# Tuning an antibody Fv against Mediator subunit 31

The target is subunit 31 of Mediator, the complex that helps regulate transcription by RNA polymerase II, from Nematocida. The antibody Fv is modelled against a mostly helical site in the C-terminal half of the protein, where hydrophobic and polar side chains lie side by side.

Target sequence: MSKRFLQELEFVQCLSNPNYLQHLYQKGYFNKKEFKDFLVYLQYWKRPEYAQHLIFPQTLNILNLLIHSEEFVESLKYKQVADFLSSQQYFQWKSRR

Starting design: VH: EVQLVESGGGLVQPGRSLRLSCTASGFTFSDYYMDWVRQAPGKGLEWVAEIATKSYGYHTEYAESVKGRFTISRDDSKSIVYLQMNSLRTEDTALYYCTRTSSDDPEFYFSRYLDVWGKGTTVTVSS VL: DIQMTQSPSSVSASVGDRVTITCRASQSVLKSLNWYQQKPGKAPKLLIYKASNLQSGVPSRFSGSGSGTDFTLTISSLQPEDFASYFCQQAFLNKMTFGGGTKVEME

The two are predicted to dock like this:
Amino acid sequence: MSKRFLQELEFVQCLSNPNYLQHLYQKGYFNKKEFKDFLVYLQYWKRPEYAQHLIFPQTLNILNLLIHSEEFVESLKYKQVADFLSSQQYFQWKSRR
Amino acid sequence: EVQLVESGGGLVQPGRSLRLSCTASGFTFSDYYMDWVRQAPGKGLEWVAEIATKSYGYHTEYAESVKGRFTISRDDSKSIVYLQMNSLRTEDTALYYCTRTSSDDPEFYFSRYLDVWGKGTTVTVSS
Amino acid sequence: DIQMTQSPSSVSASVGDRVTITCRASQSVLKSLNWYQQKPGKAPKLLIYKASNLQSGVPSRFSGSGSGTDFTLTISSLQPEDFASYFCQQAFLNKMTFGGGTKVEME
């Protein structure tokens, strides 16, 4: 696997972390065209040959929201949204046992 | 076809307990969150409690007015949702509706709505 | 908790009238706002979900709009069967809150 592949895999999986999403929001990344274009580029992880490497498949749902929902992106300014996302992920993780 | 039927309502004294049941039919019960909503006589609607599906660990949420006194639970094998109501007060007097909760997004972030309602069961808390 | 202020509390209208009902949230609920209709002696019925999506089987004269804190339900041409109470309900995150309701009654 290329170094670029592993770096992009790591980044895509970080999108499942609500605190990281809030950090990206606070730094203004979602206002930058280059970053928005990068998110669109990362949609190739939806293809089965790439998606098989994801530990948290819900990351792809988050990616879709970041690209297509200005309201979701704006909601990331609220701590209670990050806490809610964390809780939902915890309940899903706990139910897998 | 799709039905929710509540039962277990009645007249009780303050401080006593009641258990409401809601039997679901006509849909895959285990795929849906379930809620209780109540309506005092001549008043508006008040959300009471919600229970998630198995994939969300059957997580529960409560309105502040009932937290610590009421417990929502479900039995997916019987397609029944319950509301255990302890330490009942006169202000708990209401018609209690069972509701099916749907979402059109798989993470339930911003899309929860009560798309099927039962006819309700009456709880009267009176001396 | 998020409070929902619904207005007016009642409106008198005639068949054919345009009726507008508003809801205001104490904080942003994005588009997580639903509308319900309740006729006397009946259970509520879902009309609109996610601010503007019409539930299946609901007539197209009903429409919803808004996001954030301010929301509107509109009945474009009131029909006899539309005399009822209407409730908004926020579903932002993990708790739900209903507005106080609006009774639409015959003038």

All structures here are computed, and every effect on binding is judged from how a structure prediction model rates the interface, with nothing measured. Antibody residues carry H: for the heavy chain or L: for the light chain and are numbered sequentially along each, while target residues have no prefix. Each round makes a change to the working design, the best variant so far, and is compared with it.

## Round 1: H:Phe110Ile

H:Phe110, in CDR-H3, rests against Phe72 and Ser75 of the target. With isoleucine in its place, predicted binding is stronger, and the change enters the working design.

The isoleucine keeps Phe72 and trades Ser75 for Phe84 and Leu85. Its neighbours adjust: H:Tyr109 withdraws from Leu65, Phe84 and Leu85, while H:Phe108 settles on Ile62 and Leu65. H:Tyr56 also gains Phe91. The smaller, branched side chain probably lets the whole loop fit this hydrophobic patch better.

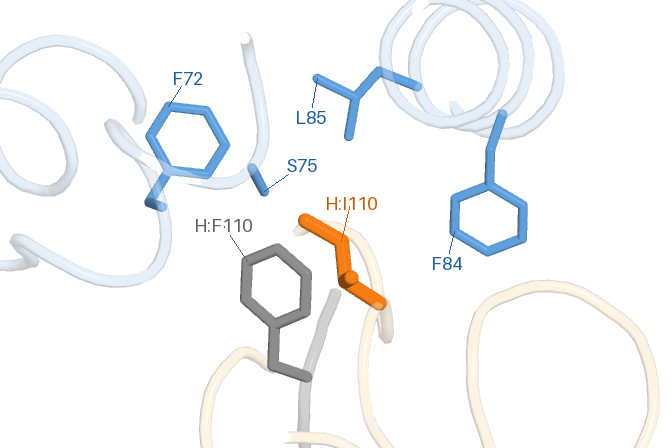
H:Phe110Ile, with the old side chain in gray, the new one in orange, and target residues Phe72, Ser75, Phe84 and Leu85 in blue. Dashes in these pictures mark polar contacts in a single prediction; the text counts only contacts that most of the models share.

## Round 2: H:Tyr109Leu

The adjacent H:Tyr109 now only grazes Phe84 and Gln88. A leucine here underperforms in silico, so tyrosine stays.

Leucine presses into Phe72, Phe84 and Leu85, but H:Phe108 loses Ile62 and Leu65, and H:Tyr56 loses Phe91. Despite other gains along the loop, the new packing seems to cost more than it brings.

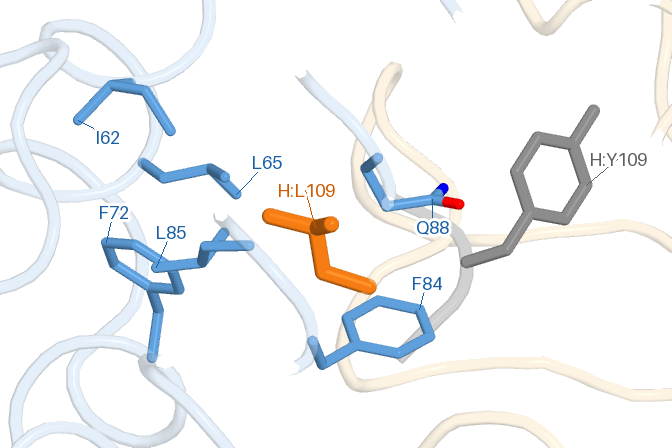
H:Tyr109Leu among target residues Ile62, Leu65, Phe72, Phe84, Leu85 and Gln88.

## Round 3: H:Ser55Arg

In CDR-H2, H:Ser55 makes a backbone hydrogen bond to Ser95. Changing it to arginine leaves predicted binding about the same, and the working design keeps serine.

Arginine preserves that bond and adds packing and a hydrogen bond with Gln92, while H:Tyr56 slips off Phe91. The gain and the loss may simply cancel.

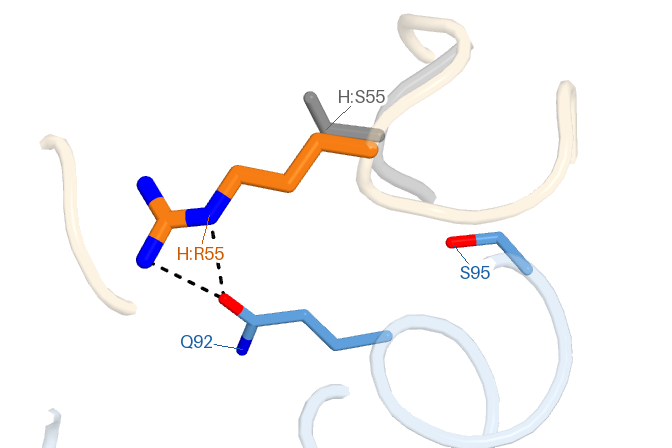
H:Ser55Arg beside the target's Gln92 and Ser95.

## Round 4: H:Gly57Ala

H:Gly57, in the same loop, lies just within reach of Phe91 and Ser95. The alanine variant outperforms the working design in silico and takes its place.

Alanine packs against Lys94 and Ser95, and H:Glu107 picks up Leu65. The added methyl group plausibly fills a small gap, and it may also steady a backbone that glycine leaves flexible.

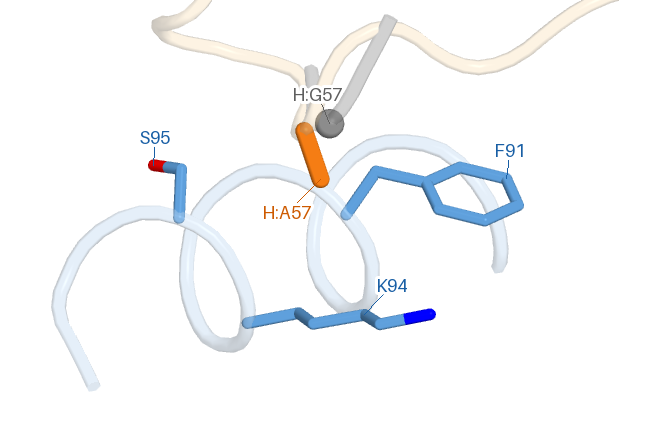
H:Gly57Ala with target residues Phe91, Lys94 and Ser95.

## Round 5: H:Tyr109Asn

H:Tyr109, still skimming Phe84 and Gln88, becomes a small, polar asparagine. The two designs are about level by the score, and the change is not carried forward.

Asparagine touches the same residues just as lightly. Phe91 passes from H:Tyr56 to H:Ala57, and H:Glu107 gains a hydrogen bond to Gln92. The aromatic ring at H:109 appears to contribute little directly.

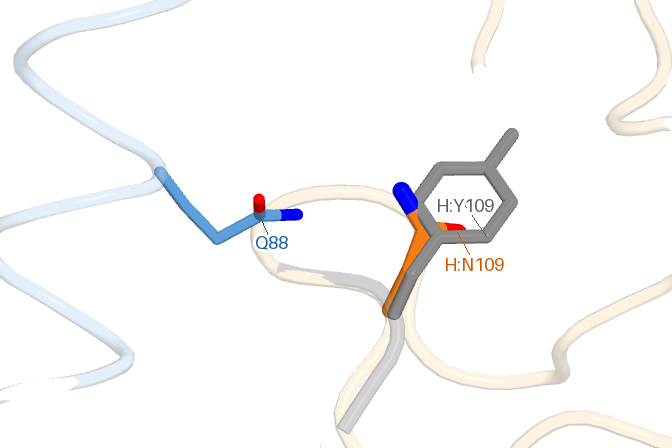
H:Tyr109Asn near the target's Gln88.

## Round 6: H:Ile110Phe

This change returns H:Ile110, which sits against Phe72, Phe84 and Leu85, to phenylalanine. The result is expected to be a weaker binder, so isoleucine remains.

The ring contacts Phe72, Ser75 and Val81 but misses Phe84 and Leu85. H:Phe108 loses Phe72, and H:Tyr56 its hydrogen bond to Gln92. As in round 1, shape seems to matter more here than hydrophobic bulk.

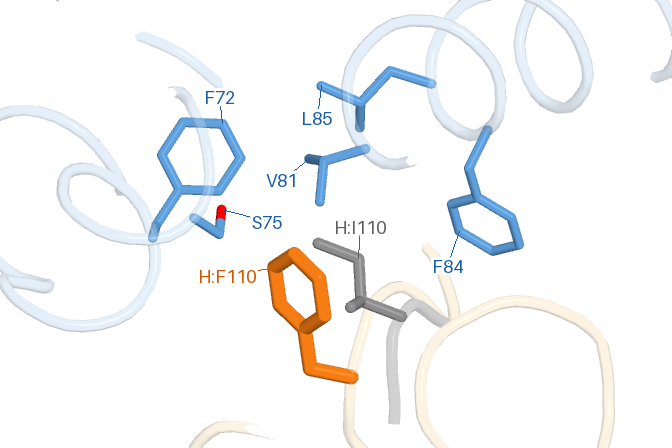
H:Ile110Phe with target residues Phe72, Ser75, Val81, Phe84 and Leu85.

## Round 7: H:Glu107Leu

H:Glu107 in CDR-H3 hydrogen-bonds to Asn61, lies against Asn61 and Leu65, and makes a backbone hydrogen bond to Gln92. With leucine, the design is inferior by the score.

Leucine keeps the packing and extends it to Ile62, but the hydrogen bonds disappear. Extra nonpolar contact apparently cannot replace a carboxylate that pairs with the amide of Asn61.

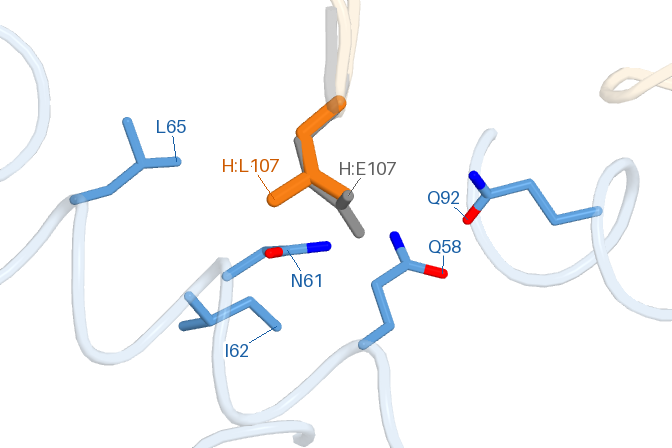
H:Glu107Leu with target residues Gln58, Asn61, Ile62, Leu65 and Gln92.

## Round 8: H:Tyr109Leu

Leucine again replaces H:Tyr109 and its faint contact with Phe84 and Gln88, this time with H:Ala57 present. Predicted binding is weaker.

Here the leucine only brushes Phe84, and H:Phe108 loses Gln89. Both leucine variants thus disturb H:Phe108, although so small a shift does not fully explain this result.

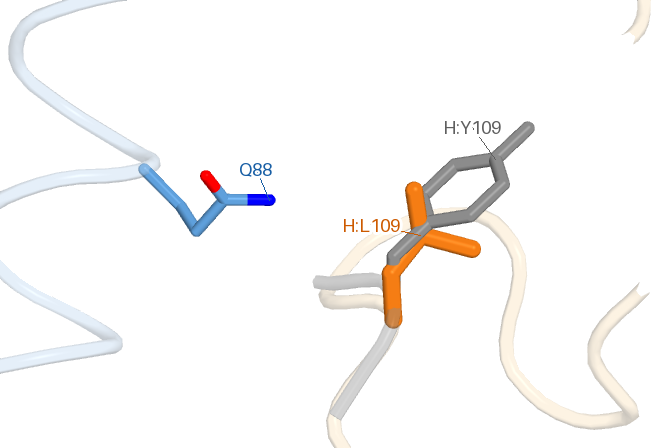
H:Tyr109Leu next to the target's Gln88.

## Round 9: H:Tyr33Gln

From CDR-H1, H:Tyr33 forms a hydrogen bond with Gln88. The glutamine variant underperforms in silico.

Glutamine finds no lasting contact with the target, and H:Glu107 gives up Leu65 as H:Asp105 reaches it. Although an amide can form hydrogen bonds, it probably lacks the reach and rigidity with which the tyrosine ring presents its hydroxyl.

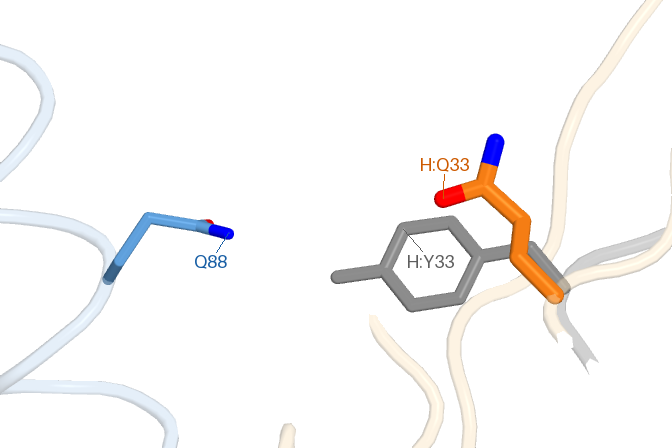
H:Tyr33Gln and target residue Gln88.

## Round 10: H:Tyr56Thr

H:Tyr56 in CDR-H2 lies across Gln88, Phe91 and Gln92 and hydrogen-bonds to Gln92. When it becomes threonine, predicted binding is much weaker.

Threonine makes only glancing contact with these residues and Ser95, and H:Phe108 comes away from Phe72 and Gln89. The short side chain retains a hydroxyl but likely cannot span neighbouring helical turns as the ring does.

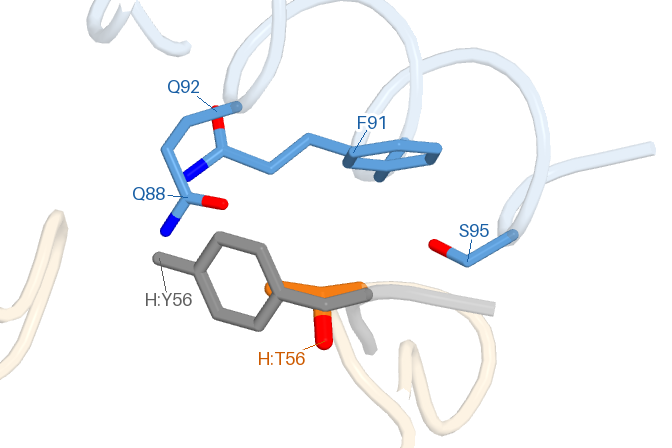
H:Tyr56Thr with target residues Gln88, Phe91, Gln92 and Ser95.

## Round 11: H:His59Met

H:His59, also in CDR-H2, leans on Phe91. Methionine here gives a design that is far inferior by the score.

Methionine still touches Phe91, while H:Glu107 loses Leu65 and H:Phe108 loses Gln89. These contacts do not account for so large a drop. A flat, rigid ring may suit Phe91 better than a flexible chain does.

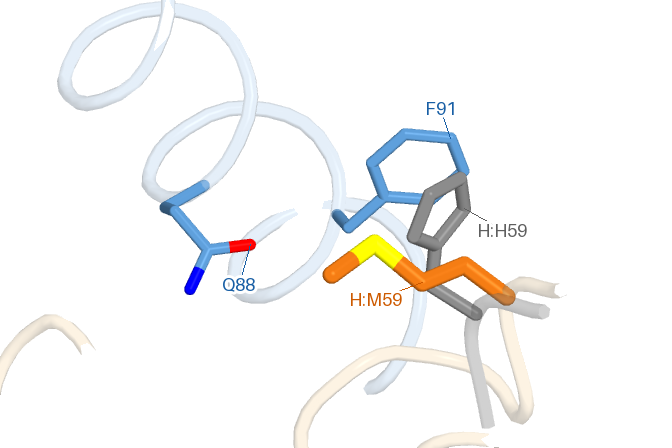
H:His59Met beside the target's Gln88 and Phe91.

## Round 12: L:Phe92Ser

In CDR-L3, L:Phe92 packs against Val81. With serine there, the Fv is expected to be a much weaker binder.

Serine has no stable contact with the target, and the losses spread to the heavy chain: H:Glu107 leaves Leu65, and H:Phe108 leaves Phe72 and Gln89. This suggests that the ring both covers Val81 and helps position CDR-H3.

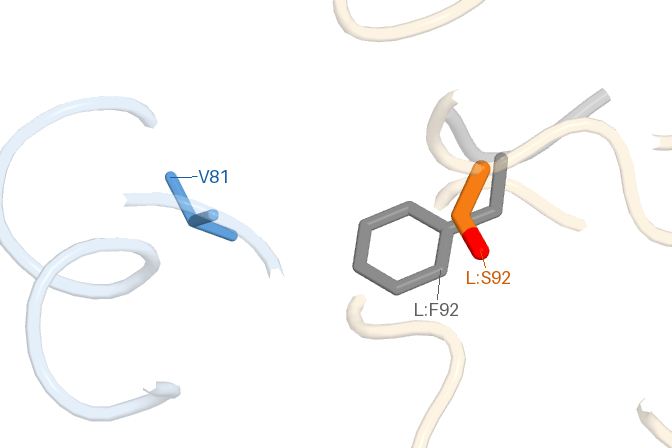
L:Phe92Ser and target residue Val81.

## Round 13: H:Phe108Met

H:Phe108 in CDR-H3 nestles among Ile62, Leu65, Phe72, Leu85 and Gln89, with a backbone hydrogen bond to Gln88. Exchanging it for methionine weakens predicted binding.

The backbone bond survives, but the packing shrinks to Ile62 and Leu85. Methionine is hydrophobic too, yet it seems too slender to fill the space that the ring occupies.

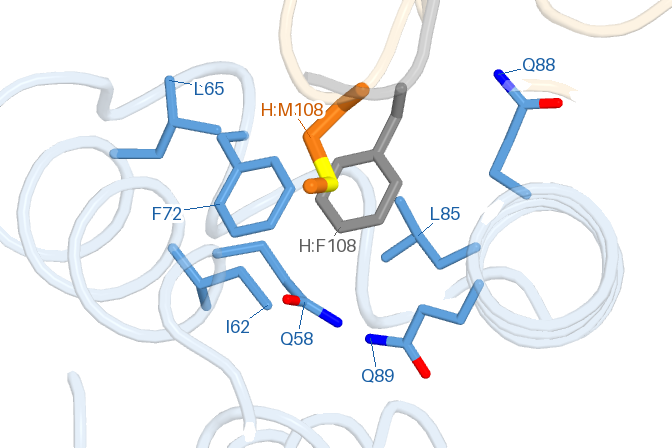
H:Phe108Met among target residues Ile62, Leu65, Phe72, Leu85, Gln88 and Gln89.

## Round 14: H:Tyr56Arg

Arginine now replaces H:Tyr56, which covers Gln88, Phe91 and Gln92. This variant is inferior to the working design by the score.

Arginine hydrogen-bonds to Gln88 and lies along Gln92, but no longer covers Phe91. H:Tyr33 and H:Phe108 lose their own bonds to Gln88, perhaps through competition. Arginine's length may explain why it costs less than threonine, though neither reproduces the ring's packing.

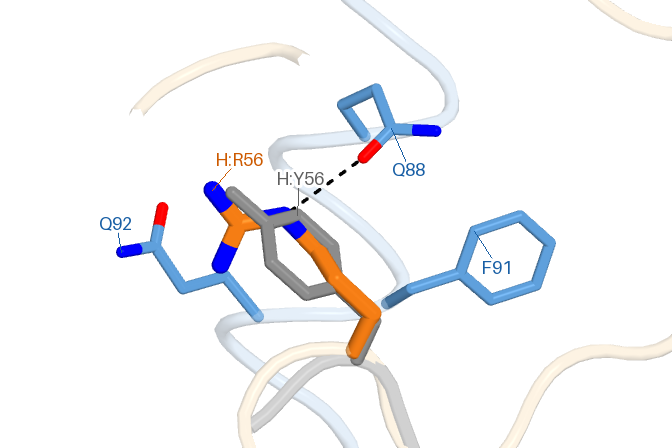
H:Tyr56Arg with target residues Gln88, Phe91 and Gln92.

## Round 15: H:Ala57Arg

H:Ala57, tucked against Lys94 and Ser95, is changed to arginine. The variant underperforms by a wide margin in silico.

The model cannot place it reliably on the target, so there are no contacts to interpret. A spot that suits a methyl group may be too tight for arginine, whose positive charge could also repel Lys94.

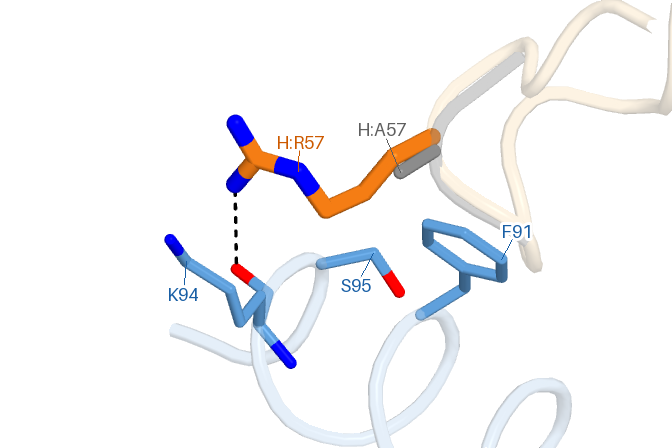
H:Ala57Arg with the target's Phe91, Lys94 and Ser95.

## Round 16: H:Tyr109Ile

Isoleucine takes the place of H:Tyr109, at the fringe of Phe84 and Gln88. The Fv is expected to be a weaker binder.

Like leucine in round 2, isoleucine moves onto Phe72, Phe84 and Leu85 while H:Phe108 loses Ile62 and Leu65. The bond from H:Tyr33 to Gln88 also goes. Aliphatic residues here seem to unsettle H:Phe108 in a way that tyrosine and asparagine, with their polar groups, do not.

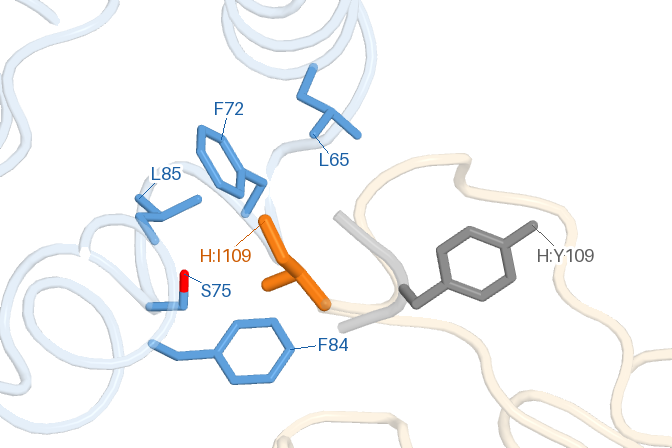
H:Tyr109Ile, with the old binder laid onto the new pose, near target residues Leu65, Phe72, Ser75, Phe84 and Leu85.

## Round 17: L:Leu93Tyr

L:Leu93 in CDR-L3 fits against Gln80, Val81 and Phe84. Tyrosine at this position makes predicted binding far weaker.

It holds on to Gln80 alone, and heavy-chain contacts with Leu65, Phe72 and Gln92 are lost too. The long, rigid side chain probably cannot enter the leucine's niche and shifts the Fv as a result.

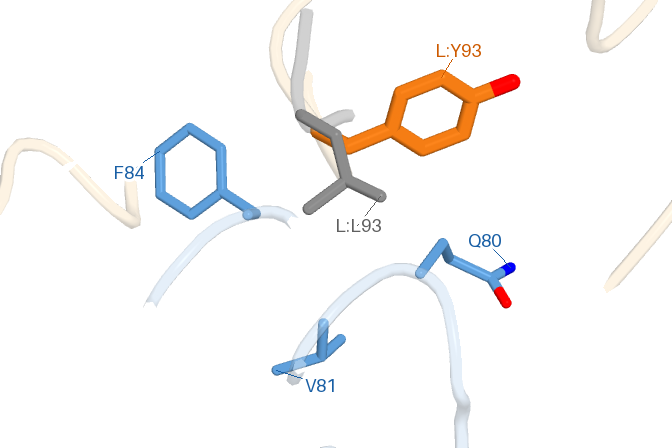
L:Leu93Tyr beside target residues Gln80, Val81 and Phe84.

## Round 18: H:Ile110Ser

H:Ile110, the partner of Phe72, Phe84 and Leu85, becomes serine. The design underperforms in silico.

Serine makes no persistent contact with the target. A few contacts form elsewhere, but H:Glu107 stops packing against Asn61 and Leu65, and H:Tyr33 loses Gln88. A small polar residue presumably leaves the hydrophobic patch underfilled.

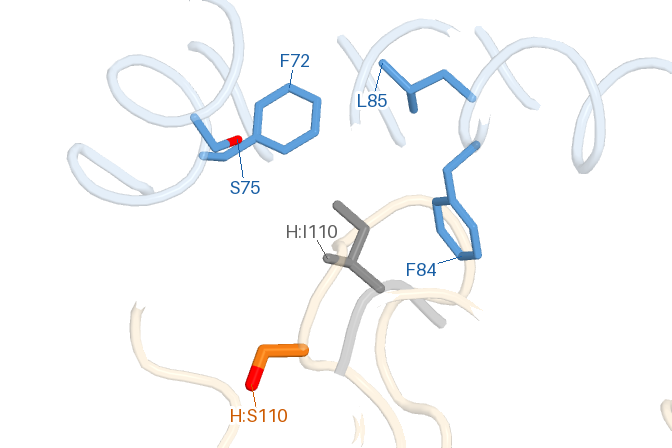
H:Ile110Ser with target residues Phe72, Ser75, Phe84 and Leu85.

## The resulting design: H:Gly57Ala/H:Phe110Ile

The best design of the series carries the changes from rounds 1 and 4. Its predicted binding is much stronger than that of the starting design, and its interface is modelled with moderate confidence.

Final design: VH: EVQLVESGGGLVQPGRSLRLSCTASGFTFSDYYMDWVRQAPGKGLEWVAEIATKSYAYHTEYAESVKGRFTISRDDSKSIVYLQMNSLRTEDTALYYCTRTSSDDPEFYISRYLDVWGKGTTVTVSS VL: DIQMTQSPSSVSASVGDRVTITCRASQSVLKSLNWYQQKPGKAPKLLIYKASNLQSGVPSRFSGSGSGTDFTLTISSLQPEDFASYFCQQAFLNKMTFGGGTKVEME

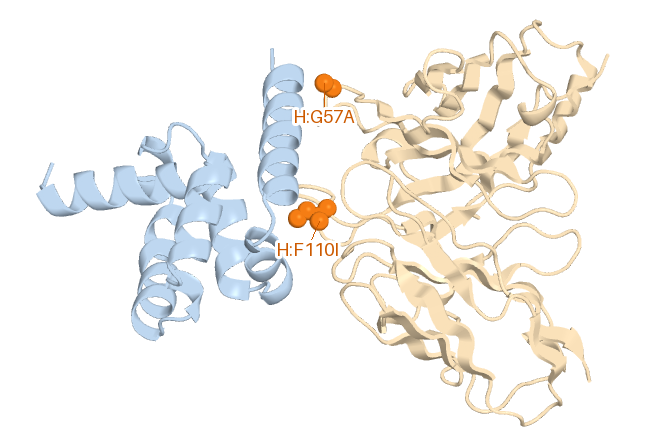
The whole complex, with the target in pale blue, the Fv in pale orange and the side chains of H:Gly57Ala/H:Phe110Ile as orange spheres.

## What this target wants from a binder

At the hydrophobic patch formed by Ile62, Leu65, Phe72, Phe84 and Leu85, the predictions favor an aromatic ring at H:108 and a medium-sized, branched isoleucine at H:110. Between them, H:109 does best as a bystander with a polar group, either tyrosine or asparagine. At the edge of the patch, glutamate at H:107 supplies a hydrogen bond to Asn61.

Along the helix from Gln88 to Ser95, they favor tyrosines at H:33 and H:56, histidine at H:59 and a small alanine at H:57, while H:55 accepts serine or arginine. Around Val81, they favor phenylalanine at L:92 and leucine at L:93. The model also shows a salt bridge from L:Lys50 to Glu71 and packing by L:Leu30 and L:Asn94, but no round tests these.

The largest predicted penalties come from shrinking H:Tyr56 or L:Phe92, putting methionine at H:59, or placing a bulkier residue at H:57 (arginine) or L:93 (tyrosine). The predictions also argue against leucine at H:107 and leucine or isoleucine at H:109, where any added hydrophobic contact comes at the expense of hydrogen bonds or a neighbour's packing.